The target is a YozE SAM-like domain-containing protein from Fusobacterium.

Target sequence: MKSFIEWLKTSQYLNSDSIKGDIARDILRDKTFPDTSEEERLVSYMNSKLKYGALAPLSEFKAIYKSYLAYINKDN

Starting nanobody, numbered sequentially along its chain: QLQLVESGGGLVQAGGSMRLSCAASGSISNHLMGWHRQAPGKQRELVAAIINGGTYYDDSVKGRFTISRDNTKNTVYLQMNSLKVEDTAVYYCARLGFLPSAMHYWGQGTQVTVSS

Predicted structure:
């Protein structure tokens, strides 16, 4: 079972020309990104670090995480 | 490699108008684009930003400046009206990242000088 970060490196978002793609690539460059796959910890981190909150980047991250949940649920 | 080139700056009297353009060497339609400015002795500050579905303006320019874009020309615009001497700065176009560690893509800047 891949962690969120391991999954993200092979996800559809890594090479996507999109806001979600930009966020995914930013996450992979972030040396302080939490070493966990727990949604609450990741959302808390992103809420504290994402810039330009008025343009709703947190909702874009939550959509990425929903795709991860779909991935791990198929492996069950 | 994305390149951004600003144009349209210059000298204008207070109360006047000016339109800045930012030509991109690649697609901008699915990215966060913005204008920053840097006055002498001050830090670079965000002026306006645009993404599909939204715009943002700093309070100091709200109601006077309008950001827009033409995705078919890969160009971002900043329409500046009711200019004040305090708007004097170098204006930079940027493609912006979302996290502190993100890479931003900056233009070289265009000077805007507002005289009284």
């Amino acid at each position: 079972m891949k962690s969120f970060i391991e999954w993200l490196k092979t996800s559809q978002y890594l090479n996507s020309d999109s806001i979600k793609g930009d966020i995914a690539r930013d996450i992979l460059r972030d040396k302080t990104f939490p070493d966990t796959s727990e949604e609450e910890r990741l959302v808390s981190y992103m809420n504290s670090k994402l810039k330009y909150g008025a343009l709703a980047p947190l909702s874009e991250f939550k959509a990425i995480y929903k795709s991860y949940l779909a991935y791990i649920n198929k492996d069950n | 490699q994305l390149q951004l080139v600003e144009s349209g700056g210059g000298l204008v009297q207070a109360g006047g108008s000016m339109r800045l353009s930012c030509a991109a060497s690649g697609s901008i339609s699915n990215h966060l684009m913005g204008w920053h400015r840097q006055a002498p002795g001050k830090q670079r500050e965000l002026v306006a930003a645009i993404i599909n579905g939204g715009t943002y303006y700093d309070d100091s320019v709200k109601g006077r400046f309008t950001i827009s874009r033409d995705n078919t020309k890969n160009t971002v615009y900043l329409q500046m009206n009711s200019l004040k001497v305090e708007d004097t700065a170098v204006y930079y176009c940027a493609r912006l990242g979302f996290l502190p560690s993100a890479m931003h893509y900056w233009g070289q800047g265009t000077q805007v000088t507002v005289s009284s």

All structures and effects on binding described here are computed predictions, not measurements.

## Step 1: A102

What happens when A102->G removes a methyl group from the binder's CDR3?

Result: Predicted binding is stronger, and this becomes the working design. Alanine rests against target D26, which glycine hardly touches, but binder L99 and S101 both gain hydrogen bonds to that residue. Losing the methyl probably lets the loop settle closer.

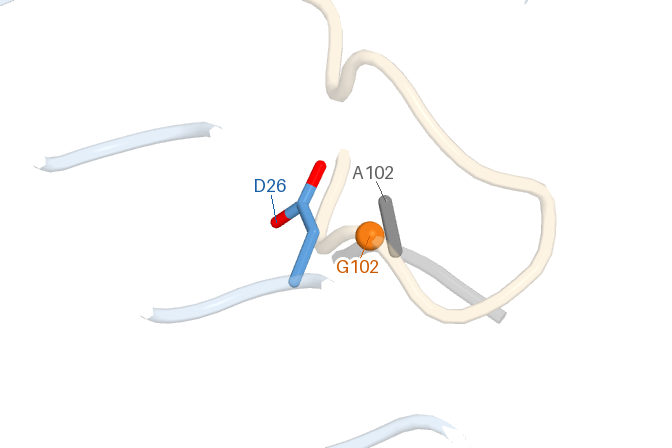
A102->G beside target D26, with the old side chain gray, the new one orange and target residues blue. Throughout, dashed lines are the polar contacts of just the one model drawn; the text follows the consensus of the predictions, so the two can differ.

## Step 2: L32, F98 and G102

How does L32->F in CDR1 fare alongside F98->V and G102->A in CDR3?

Result: Predicted binding is much weaker, so none is kept. F32 adds contacts with target I19 and L55, while V98 loses target I19, D22 and K51. The two hydrogen bonds gained in step 1 disappear, which casts suspicion on the returning alanine without isolating it.

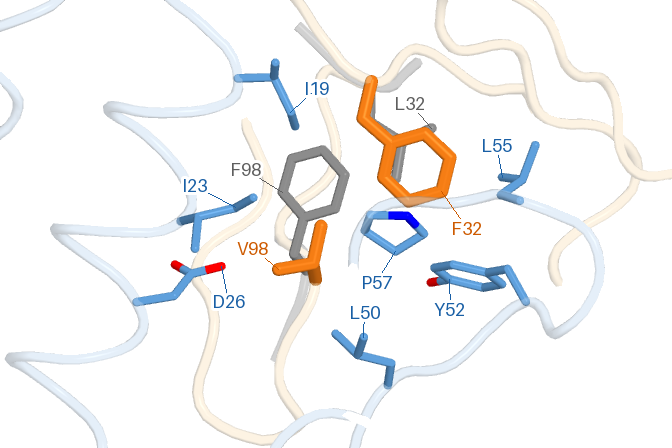
F98->V and L32->F among target I19, I23, Y52 and L55.

## Step 3: L96 and M103

Suppose CDR3 takes two rings, through L96->F and M103->P. What follows?

Result: The pair gives much weaker predicted binding and is dropped. L96 lies against target Y52, whereas F96 finds no stable partner. Proline preserves methionine's contact with target R29, making position 96 the likelier cause.

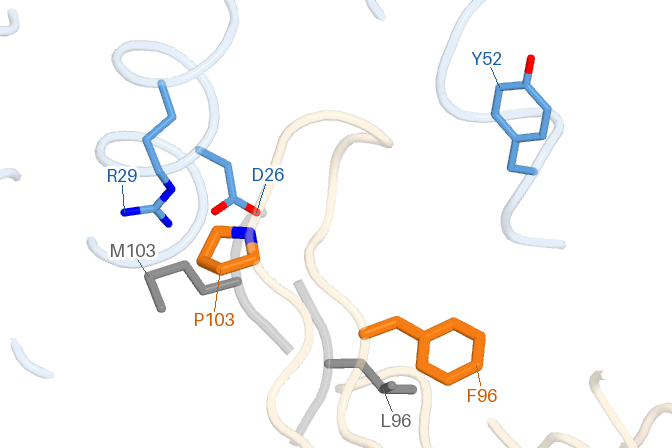
M103->P and L96->F with target D26, R29 and Y52.

## Step 4: I51, G54 and F98

What about I51->L and G54->A in CDR2, combined with F98->V?

Result: Predicted binding strengthens, and all three enter the working design. Binder L51 still meets target I19 and L55, and the new alanine packs against L55. Valine touches fewer residues than phenylalanine, but binder R95 gains a salt bridge to target D17. No single substitution can claim the gain.

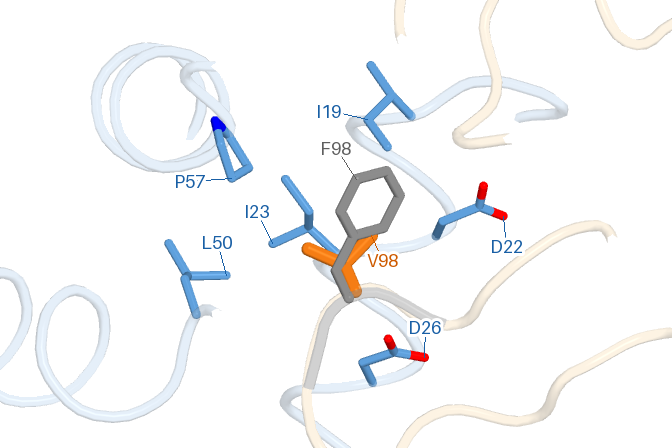
F98->V near target I19, D22, I23 and P57.

## Step 5: P100 and S101

Do P100->R and S101->N in CDR3 help or hurt?

Result: They make predicted binding weaker and are not retained. Arginine adds a backbone hydrogen bond to target K49 and reaches target K51. Asparagine, however, loses serine's hydrogen bond to the target D26 backbone and only grazes R29 and D30. That loss, or the loss of proline's rigidity, may outweigh the additions.

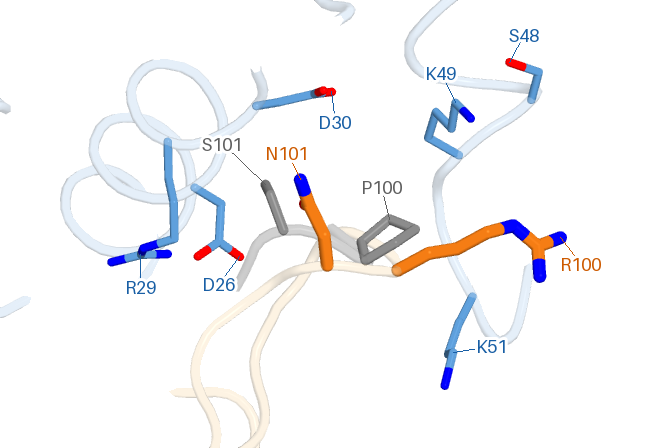
S101->N and P100->R with target D26, R29, D30, K49 and K51.

## Step 6: Y56 and M103

What comes of pairing Y56->K in CDR2 with M103->P?

Result: Stronger binding is predicted, and both carry forward. Lysine keeps tyrosine's contact with target L55 and adds target Y52. Proline sits against target R29, which methionine by now only brushes. Proline is therefore tolerated here, pointing further to L96->F as the trouble in step 3.

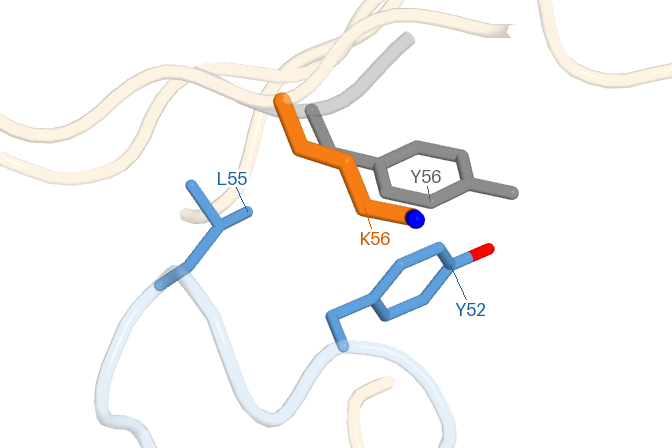
Y56->K beside target Y52 and L55.

## Step 7: L99

How does the interface respond to a larger, more polar CDR3 side chain, L99->Y?

Result: Predicted binding becomes much weaker, so leucine stays. Leucine nestles among target D26, I27, M46, K49 and L50. Tyrosine gains a hydrogen bond to target D30 but loses I27, M46 and L50, apparently a poor exchange for that hydrophobic packing.

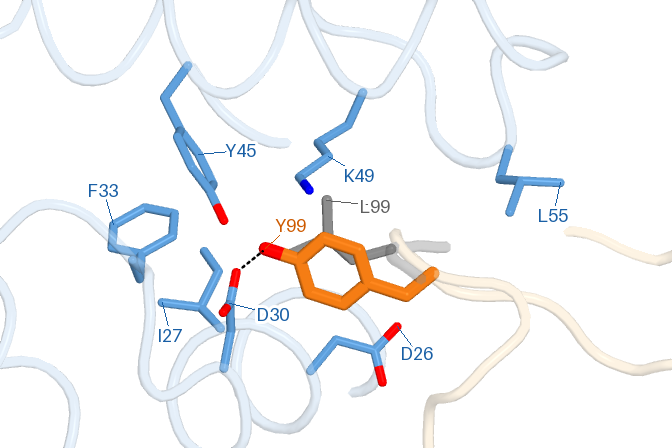
L99->Y among target D26, I27, D30 and K49.

## Step 8: K56 and P103

What if CDR2 gains a proline, K56->P, while CDR3 loses one, P103->I?

Result: Predicted binding is essentially unchanged, and the working design stands. Binder position 56 trades target Y52 and L55 for G53, while isoleucine maintains the contact with target R29. Both positions may be permissive, or their effects may cancel.

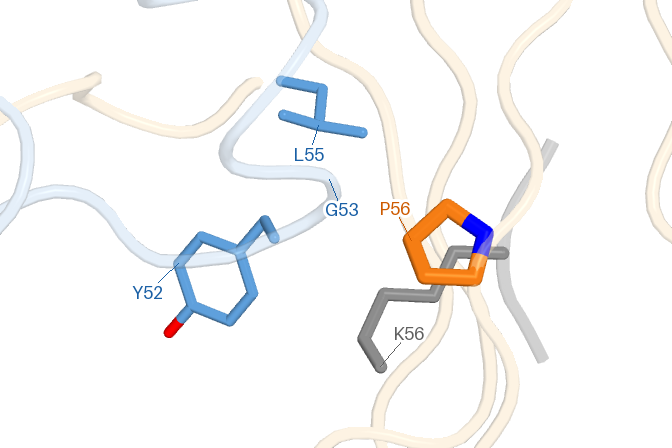
K56->P with target Y52, G53 and L55.

## Step 9: L96

What does L96->Y do by itself in CDR3?

Result: It leaves predicted binding much weaker and is discarded. Either side chain touches target Y52, but with tyrosine, binder R95 loses its salt bridge to target D17, and P103 leaves target R29. The bulkier ring plausibly disturbs the loop, which would also fit phenylalanine in step 3.

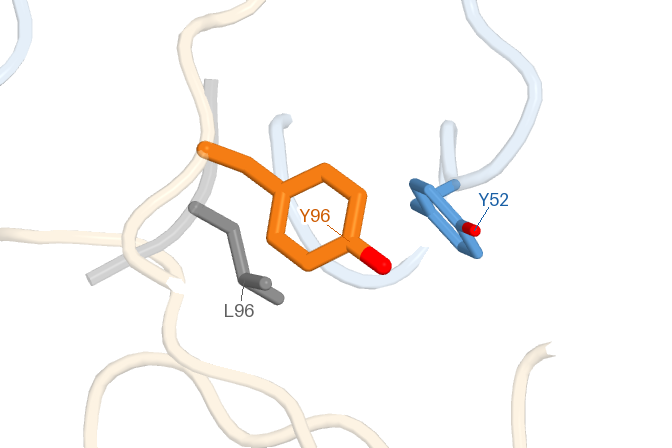
L96->Y next to target Y52.

## Step 10: L32 and L99

How do two phenylalanines, L32->F and L99->F, compare with the leucines?

Result: Much weaker binding is predicted, and both leucines remain. F32 adds target L55. F99 retains target I27 and M46 but exchanges L50 for D30, and binder S101 loses its hydrogen bond, as it does with tyrosine at 99. Rings seem to fit poorly there, though F32 may share the blame.

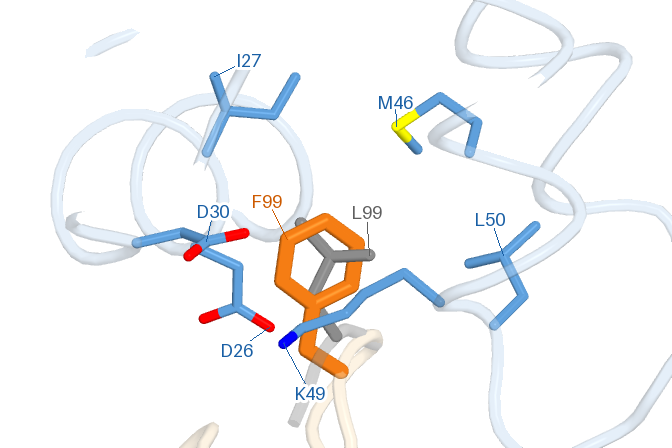
L99->F among target I27, D30, M46 and L50.

## Step 11: R95 and V98

What is the effect of two lysines in CDR3, R95->K and V98->K?

Result: Predicted binding is much weaker, and neither is adopted. Arginine's broad charged group bridges target D17 and D22, whereas K95 reaches only D22. K98 also pairs with D22, but binder N30 loses its backbone hydrogen bond to target I19. The extra charge may come at the expense of CDR1's fit.

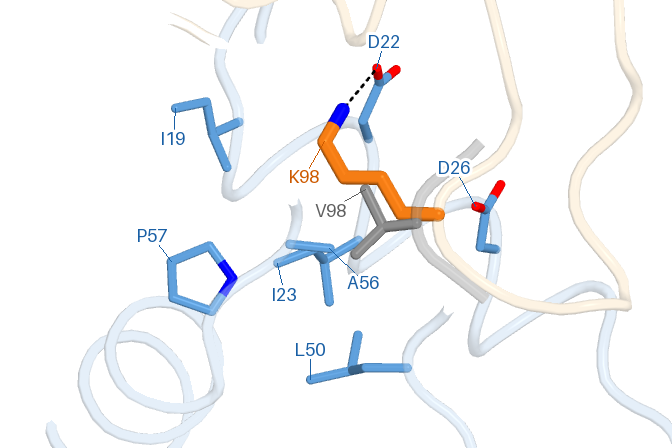
V98->K near target I19, D22, I23 and A56.

## Step 12: H31 and V98

Where does H31->K in CDR1 lead when joined by V98->F?

Result: Predicted binding weakens, leaving the working design as it is. Lysine replaces histidine's hydrogen bonds to target D17 and D22 with salt bridges, but sits near the positive target R25. Although F98 broadens its contacts, binder R95 loses target D17. Charge repulsion and crowding are both possible causes.

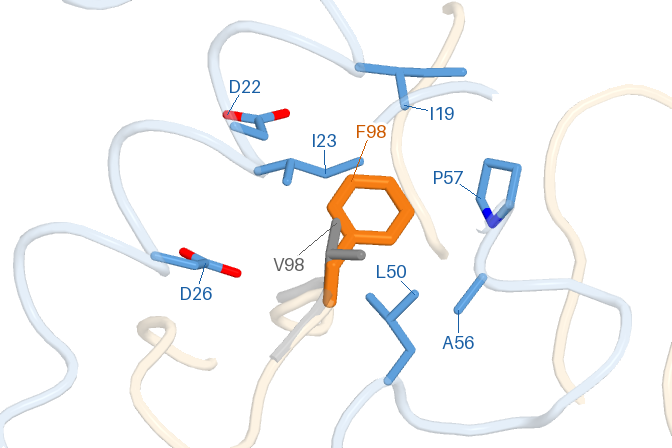
V98->F with target I19, D22, I23 and P57.

## Step 13: S101

Does it matter if S101->G removes a small CDR3 side chain?

Result: Yes, predicted binding is weaker, and serine is retained. Serine hydrogen-bonds to the target D26 backbone and lies against R29 and D30, while glycine makes no lasting contact. The hydroxyl probably helps hold the loop in place, consistent with step 5.

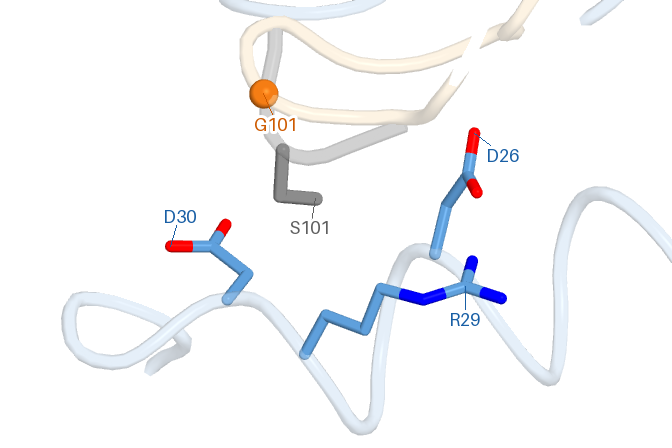
S101->G beside target D26, R29 and D30.

## Step 14: A54 and V98

What happens when the binder regains two starting residues, through A54->G and V98->F?

Result: The reversal makes predicted binding much weaker and is set aside. Glycine nearly loses touch with target L55, and binder P100 parts from target K49, although phenylalanine adds target I19, D22, K51 and P57. The contacts do not readily explain so large a drop.

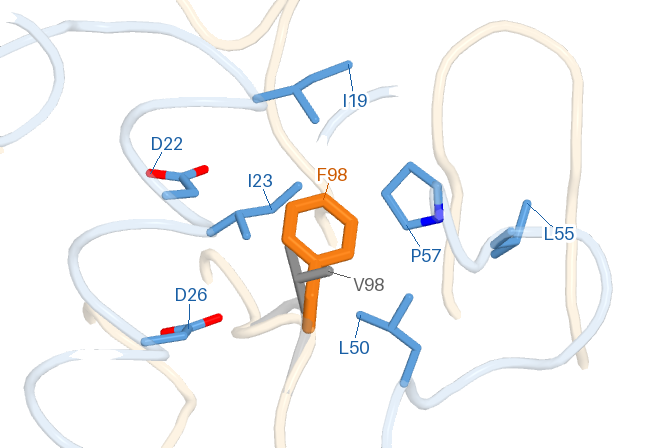
V98->F among target I19, D22, I23, L55 and P57.

## Step 15: G102

How does a hydroxyl side chain, G102->S, affect CDR3?

Result: Binding is predicted to be weaker, so glycine stays. Serine makes its own hydrogen bond to target D26, but binder L99 and S101 lose theirs. The same bonds are missing with alanine, suggesting that even a small side chain here obstructs its neighbours.

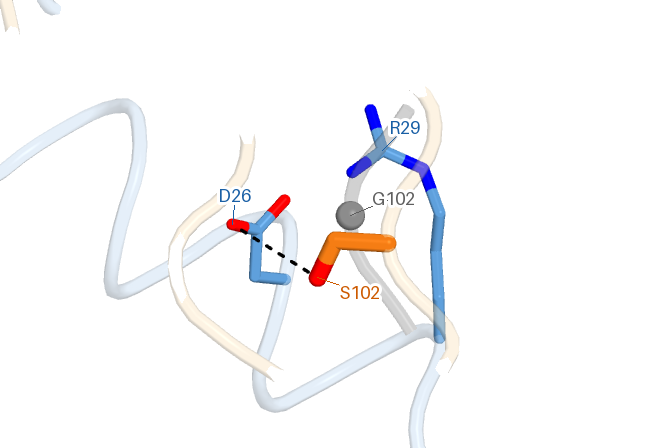
G102->S with target D26 and R29.

## Step 16: L32 and V98

What if two hydrophobic binder residues turn polar, with L32->N and V98->K?

Result: Predicted binding is much weaker, and the pair is rejected. In the working design, L32 meets target Y52 and V98 meets target I23. The variant cannot be placed reliably on the target, so its contacts offer no explanation.

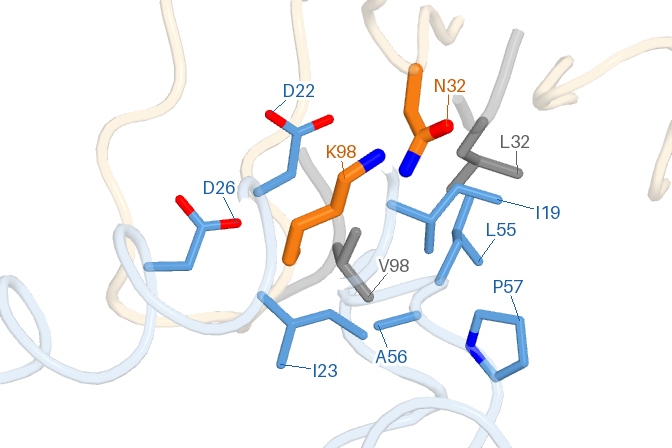
V98->K and L32->N with target I19, D22, I23 and L55.

## Step 17: A49 and H104

What do A49->V in CDR2 and H104->D in CDR3 do together?

Result: They give stronger predicted binding, and both are kept. Histidine only skims target Y52, whereas aspartate hydrogen-bonds to it and forms a salt bridge with target K51. Packing on Y52 also shifts, with binder H36 arriving and L32 leaving. Valine hardly reaches the target, so aspartate is the likelier contributor, though it is not tested alone.

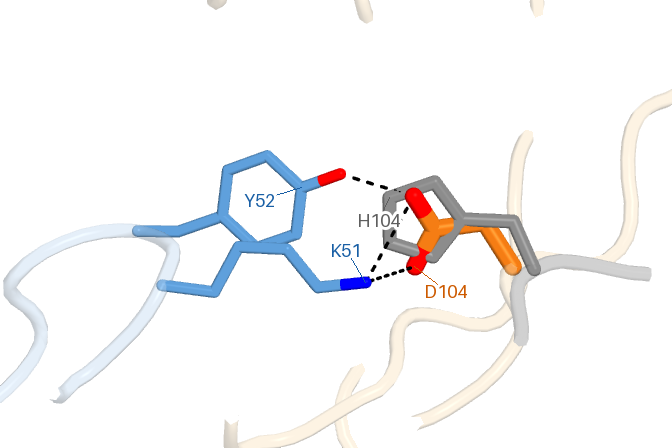
H104->D beside target K51 and Y52.

## What the target wants

The best design carries A49->V, I51->L, G54->A, Y56->K, F98->V, A102->G, M103->P and H104->D. Its predicted binding is much stronger than the starting nanobody's, and its interface is modelled with confidence.

Final sequence: QLQLVESGGGLVQAGGSMRLSCAASGSISNHLMGWHRQAPGKQRELVAVILNGATKYDDSVKGRFTISRDNTKNTVYLQMNSLKVEDTAVYYCARLGVLPSGPDYWGQGTQVTVSS

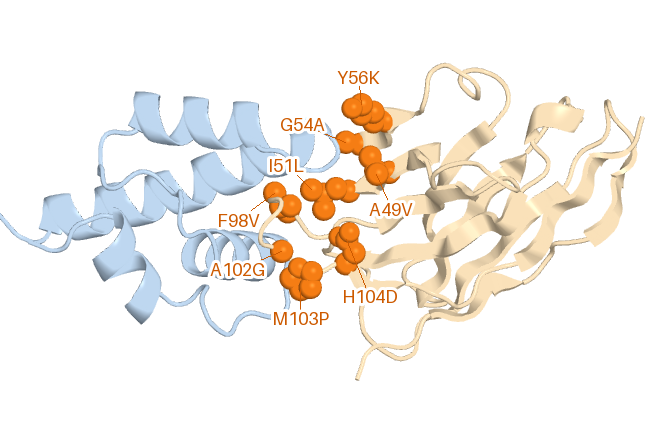
The final complex, with the target pale blue, the binder pale orange and the changed side chains as orange spheres.

The predictions favor a binder that complements the target's charges: H31 and R95 facing target D17 and D22, and an acidic residue at 104 facing target K51. In CDR3, they favor leucine at 96 against target Y52 and leucine at 99 against target I27 and M46. Serine at 101 and glycine at 102 appear to let the loop hydrogen-bond closely to target D26.

Compact valine at 98, against target I23, also seems preferred, though it is only tested alongside other substitutions. Binder L51 supplies hydrophobic packing, while positions 56 and 103 may allow more variety.

The predictions disfavor aromatic rings at 96 and 99, side chains at 102 and removal of serine at 101. Every combination that replaces binder L32 or puts lysine at 98 also fares poorly. Above all, they suggest judging a new contact by what the neighbouring residues lose when it forms.